Designing a minibinder against a C2 domain from Allomyces macrogynus

A tyrosine side chain stands on a strand of this target, near a patch of alanine, leucine and valine bordered by charged residues. The target is a C2 domain-containing protein from Allomyces macrogynus, and the binder is a helical protein of 76 residues. All structures and outcomes here are computed, and none has been confirmed by experiment.

Target sequence: MSRQLHLDGVRVTIVEARKLPSGDWLSKSDPYVQITAGATVVKSAVAKSGKVFDFKNQVLDVDLAQGTVHHLEVAIYDHDRFSSDDLISVATVPIDLLMRGAIDQWFELKDAKGEPAGELRLAICNMKSMSAGKVPVRA

Starting binder: MERERRRRERRAFRRRFASVFRLLREGAPLRFLPDEVKEELMEGMERFMPELHARYGERVRRAQAQGREIQRRLAQ

The predicted pose of the binder on its target:
């Protein structure tokens, strides 16, 4: 018997990526993070390149209240203005990692062939209500 | 009764897929939507938003094929 963790939302802080594969576009890379959870899809701004890919602790709030979600698909894409964005790498992050509270760790990424393709540091915490950021304004 | 129920269902559908529609408008990939979710999206667009089904239907089908291929490779 398995117990499922049910959350209304998670806040994902995207810190940095490292060891991302260098493809044919080595002179220009505009990586961004996309998170998919059921029918919810969000994406970050592109990272600033350097020794690592710095995502500046960007925060993505992922709404989970619309259905049962067991994991996040966390993908890194290379943005291309004139064609579809290329998948660089992806990790599957189980929601039940949050059973003991918030996490901050490096996640191993894999490319579309299933080979190791970098690491991504994420901090993830429970958002008890995605709609309760401020007191509603009353007329 | 039937018109009010349909209106509620359409609003629920739009709310459930709001982030997907934003990414479709931006041209962003949807490869990792679960197959069940993509089927819900296609059915809902066809039923409630036929103009969106006409505009985005082939792209969602293509995203589904891409996602299945990636999942197949990752399982090996």

Each round makes mutations in the reference, the best binder so far, and compares the result with it. Residues belong to the binder unless marked as the target's.

Round 1. R31E changes a loop arginine that hydrogen-bonds to the backbone of target D85, and R73A trims a helix 3 arginine lying against target K113. The binder with both is predicted to outbind the reference and takes its place. E31 now hydrogen-bonds to target Y77, while A73 still reaches target K113. The new bond may help, as may removing a positive charge beside a lysine.

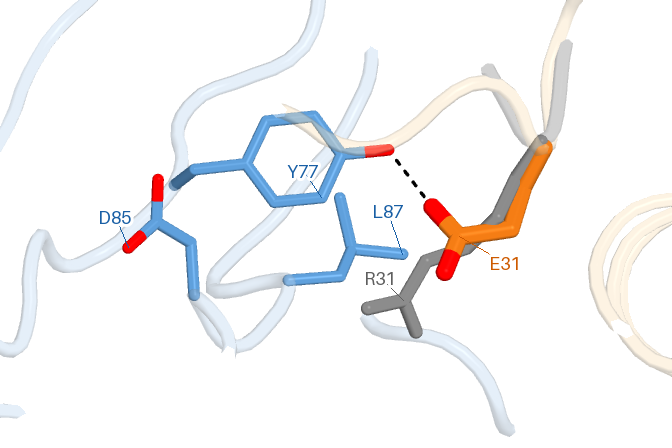
R31E near target Y77, D85 and L87, with the old side chain gray, the new one orange and target residues blue. The close-ups each come from a single predicted structure, whose polar contacts are dashed; the text goes by what most predictions agree on, which may be fewer bonds.

Round 2. F32S removes a loop ring resting on target T36, E73, A75, L87 and V90, while L74F enlarges a helix 3 leucine touching target V90 and K110. The modelled variant looks like a far worse binder. S32 hydrogen-bonds to target Q34, F74 spreads onto target E73, V74 and A91, and E31 loses its bond. Serine probably leaves the greasy patch poorly covered, though F74 may share the blame.

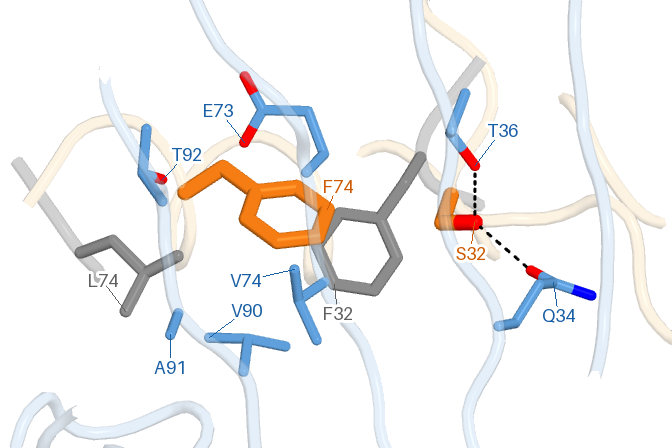
F32S and L74F with target Q34, T36, E73 and V90.

Round 3. E26R reverses a helix 1 charge paired with target K43. P29L replaces a loop proline that sits against target Y77 and D85 and bonds through its backbone to target Q34. Per the model, the pair probably lowers affinity sharply. No reliable bound structure emerges; repulsion from the lysine or a looser loop could be responsible.

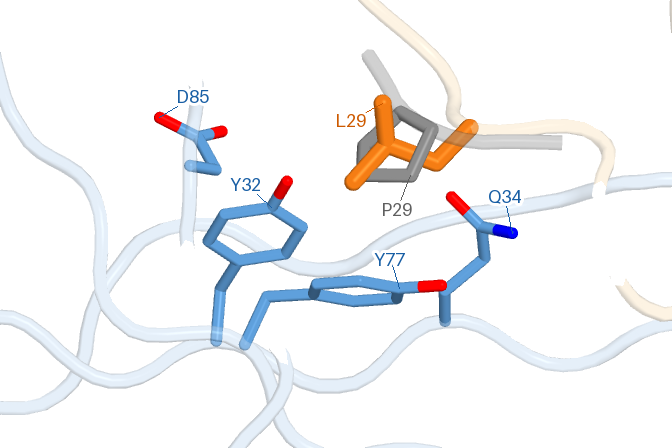
P29L with target Y32, Q34, Y77 and D85.

Round 4. L23F enlarges a helix 1 leucine touching target Q34 and V41, and A73N puts an amide where alanine meets target K113. This binder is predicted to underperform the reference badly. Its placement is uncertain, so crowding by the new ring is only a guess.

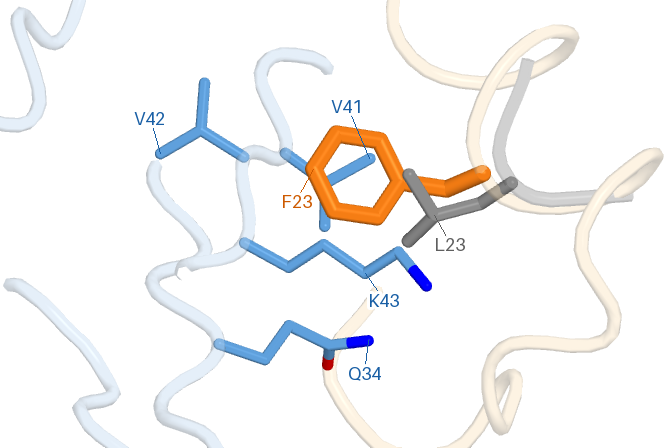
L23F laid onto the reference pose, with target Q34, V41 and K43.

Round 5. F32L swaps the ring on the target's A75, L87 and V90 patch for a smaller hydrophobe, and I70W enlarges a helix 3 residue that grazes target L87 and A112. The variant looks much weaker in the prediction. L32 keeps only target L87 and V90, while W70 stretches across target L87 to V90, D111 and A112. The added contact brings no net benefit, perhaps because the bulky indole disturbs the neighboring fit.

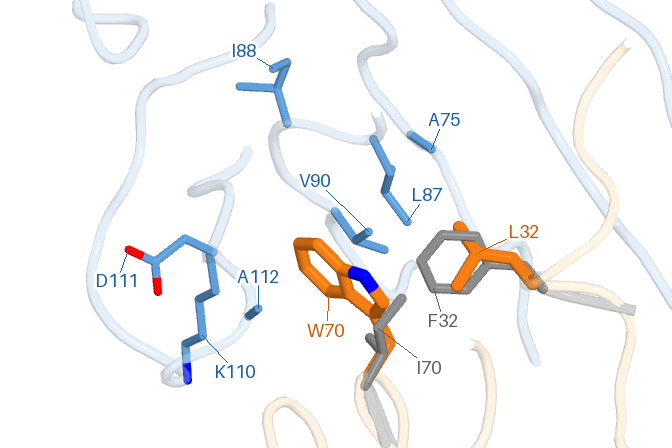
F32L and I70W with target A75, L87, V90 and A112.

Round 6. L23Q makes the leucine on target Q34 and V41 polar, and A28S adds a hydroxyl to a loop alanine that brushes target Y32 and K43. Per the model, these mutations probably boost affinity, and the variant becomes the reference. Q23 still lies against target V41 and now bonds to its backbone, while S28 bonds to target K43. Either may help by satisfying a polar group that a hydrocarbon side chain cannot.

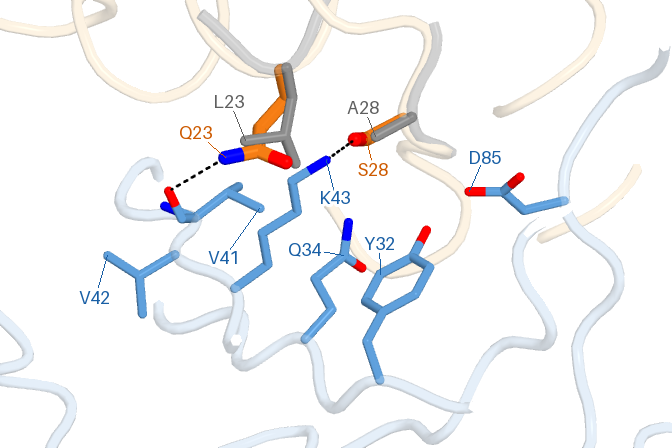
L23Q and A28S with target Q34, V41 and K43.

Round 7. S19P replaces a helix 1 serine bonded to the backbone of target A39 and V41, and L33V shortens a loop leucine resting on target V41. The binder with both is expected to underperform the reference. Each new residue only skims the target. Proline lacks the hydroxyl and can distort a helix, and valine may be too short.

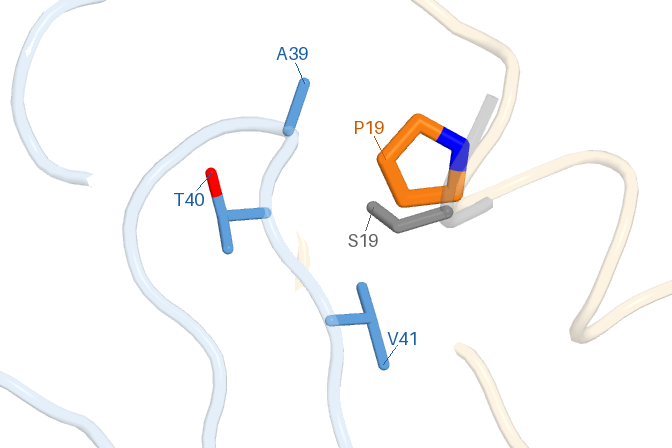
S19P with target A39, T40 and V41.

Round 8. I70M changes the isoleucine against target L87, and L74N makes the leucine on target V90 and K110 polar. This variant looks like a far worse binder in the model. It has no dependable pose, but an amide plausibly suits the valine surface poorly.

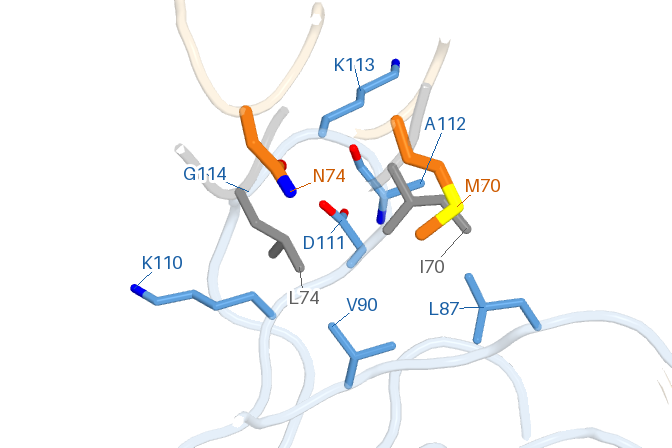
L74N and I70M with target L87, V90 and K110.

Round 9. R16L replaces a helix 1 arginine lying on target A39, and S28V removes the hydroxyl bonded to target K43. Computed affinity drops steeply. The binder cannot be placed with confidence, so the lost bond is just one possible cause.

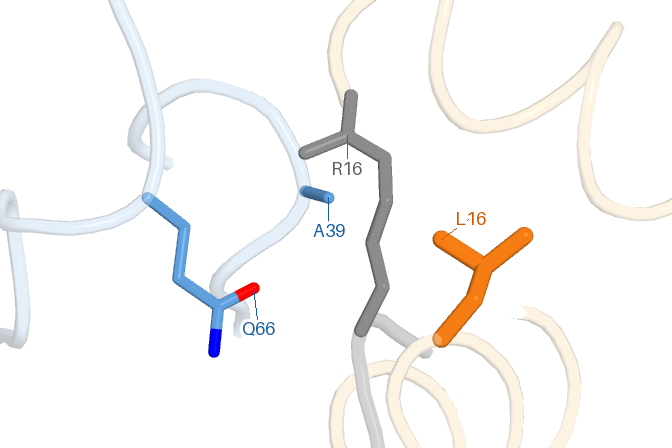
R16L laid onto the reference pose, with target A39 and Q66.

Round 10. F32L again replaces the ring over target A75, L87 and V90, now alongside E46R at a helix 2 position with no lasting target contact. The binder is predicted to match the reference, which stays. L32 lightly touches the same patch, R46 makes no stable contact, and Q23 loses its backbone bond. Leucine seems tolerable here, which points toward I70W as the trouble in round 5.

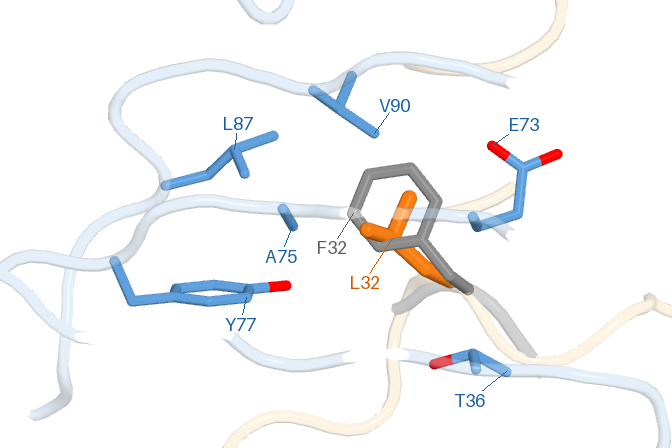
F32L with target T36, A75, L87 and V90.

Round 11. S19I removes the hydroxyl bonded to target A39 and V41, while L74E puts a charge where leucine meets target V90 and K110. The variant looks far weaker in the prediction. Without a trustworthy pose, lost hydrogen bonds and a carboxylate against valine both remain plausible causes.

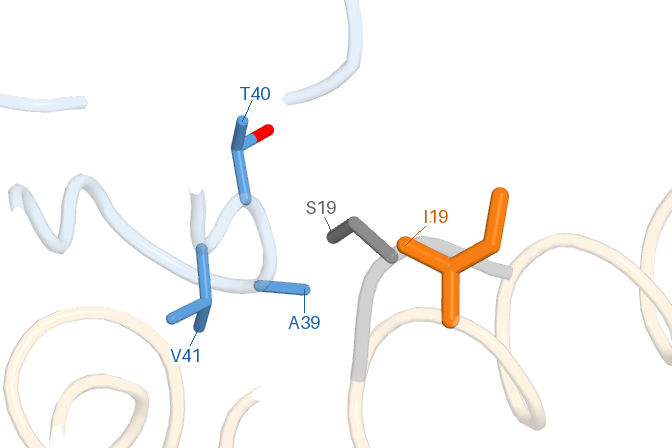
S19I laid onto the reference pose, with target A39, T40 and V41.

Round 12. E31H changes the glutamate bonded to target Y77, and A73L enlarges the alanine beside target K113. Per the model, the pair probably does not alter affinity, and the reference stands. H31 keeps both the bond and the packing with the tyrosine, while L73 shifts to target A112. Position 31 apparently needs no negative charge.

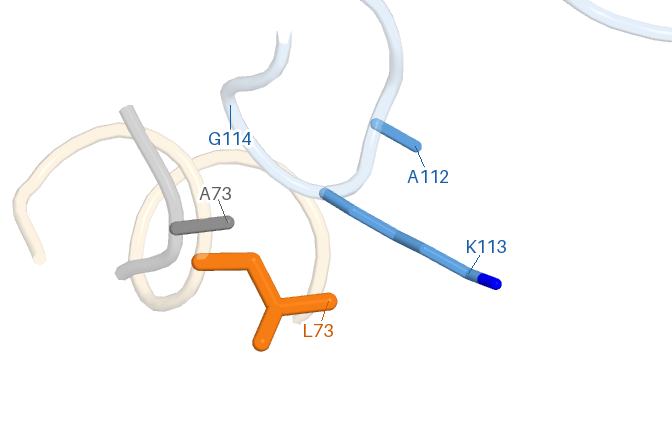
A73L with target A112, K113 and G114.

Round 13. L30K charges a loop leucine that just reaches target V41, and L74S shrinks the leucine on target V90 and K110. This binder is predicted to fall far short of the reference. No clear pose results, though losing hydrophobic cover at position 74 would fit the earlier rounds.

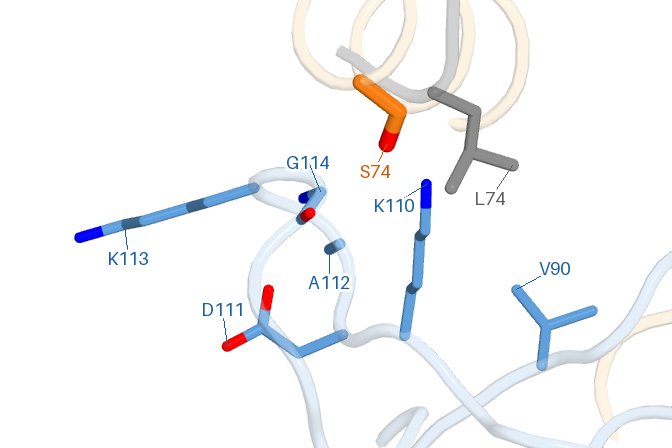
L74S laid onto the reference pose, with target V90 and K110.

Round 14. Q23E turns the amide bonded to target V41 into an acid, and P29H replaces the proline against target Y77 and D85. The modelled variant looks like a worse binder. E23 trades its backbone bond for a salt bridge with target K43, while H29 keeps proline's contacts and adds a bond to the backbone of target D85. These contacts do not readily explain the decline, though the loop may miss proline's stiffness.

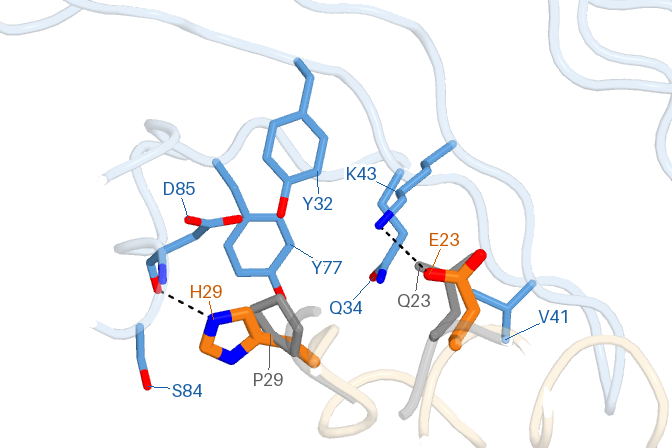
P29H and Q23E with target V41, K43, Y77 and D85.

Round 15. F17Y and F32Y add hydroxyls to the helix 1 ring on target A39 and the loop ring over target A75, L87 and V90. Per the model, they probably lower affinity greatly. Y17 keeps its contact, but Y32 leaves target T36 and L87 and picks up target V74, and Q23 loses its backbone bond. The hydroxyl at 32 may unseat the ring from the nonpolar patch.

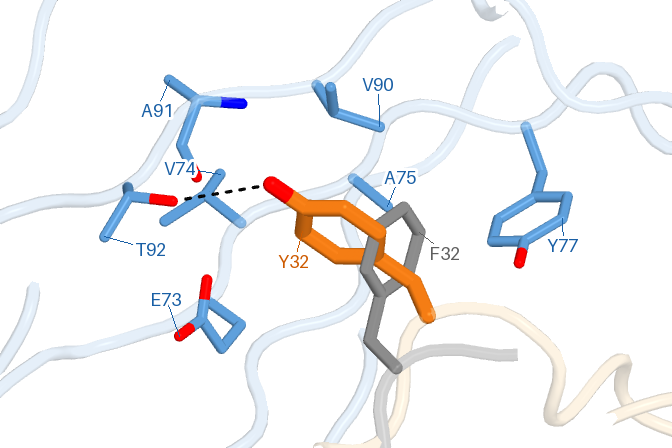
F32Y with target E73, V74, A75 and V90.

Round 16. S19G deletes the side chain bonded to target A39 and V41, and P34S replaces a loop proline resting on target G38. The binder is expected to underperform the reference. Neither new residue holds a contact, and both add backbone flexibility, which probably loosens the fit.

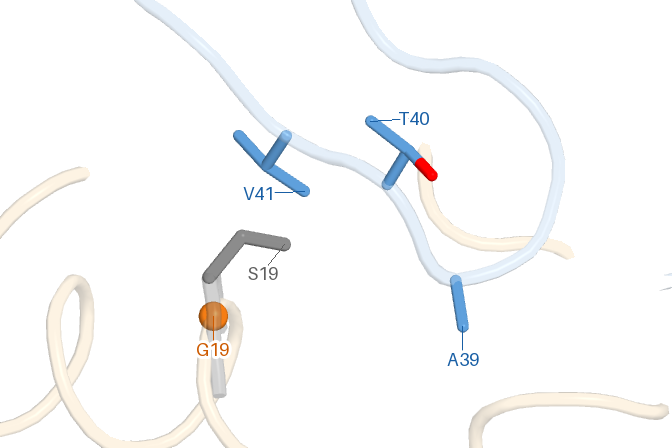
S19G with target A39, T40 and V41.

Round 17. F32L shrinks the ring over target A75, L87 and V90, and L33E charges the leucine on target V41. The variant looks far worse in the model. Its pose is unresolved, but since F32L is tolerated in round 10, glutamate against the valine is the likelier cause.

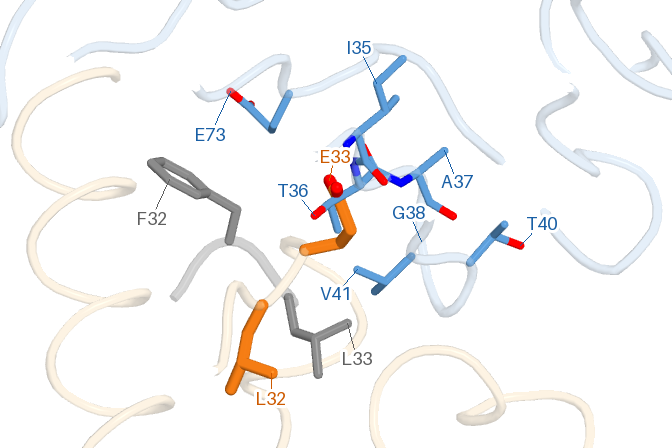
F32L and L33E laid onto the reference pose, with target T36, V41 and E73.

Round 18. F32N puts an amide in place of that same ring, and A73L enlarges the alanine by target K113. Predicted affinity falls sharply. Both new residues make only glancing contact, and Q23 loses its backbone bond. Because A73L appears harmless in round 12, the polar residue at 32 is the main suspect.

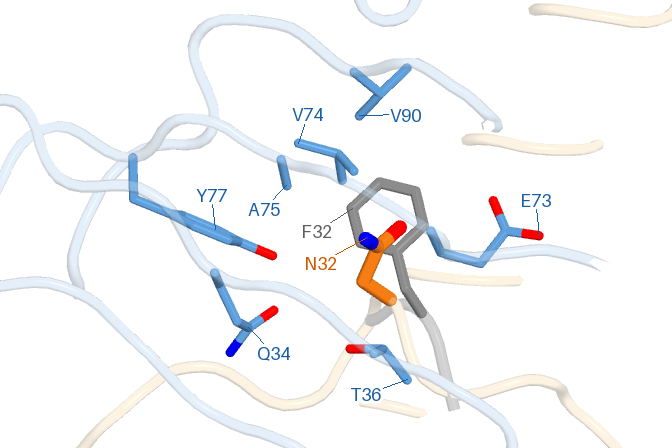
F32N with target T36, A75, Y77 and V90.

The best design is the reference from round 6. It carries L23Q, A28S, R31E and R73A, has a confidently modelled interface, and is predicted to bind far better than the start.

Final binder: MERERRRRERRAFRRRFASVFRQLREGSPLEFLPDEVKEELMEGMERFMPELHARYGERVRRAQAQGREIQRALAQ

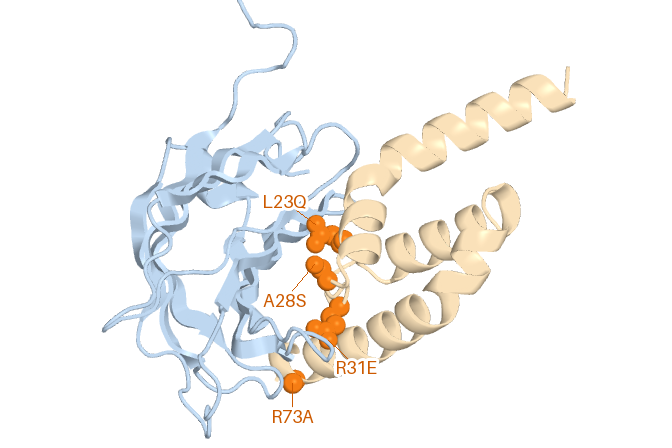
The final complex, with the target pale blue, the binder pale orange and the side chains that differ from the start as orange spheres.

The predictions favor a hydrophobic center ringed by hydrogen bonds, although paired mutations leave each residue's share uncertain. At the center, they favor phenylalanine, or possibly leucine, at binder position 32 over target A75, L87 and V90, with L74 on target V90, I70 on target L87 and L33 on target V41. Around it, they favor S19 and Q23 bonding to the backbone at target A39 and V41, E26 and S28 engaging target K43, and glutamate or histidine at 31 bonding to target Y77. Prolines at 29 and 34 appear worth keeping, and alanine or leucine suits position 73. They argue against polar side chains at 32, 33 and 74, bulky rings at 23, 70 and 74, and giving up the serine at 19.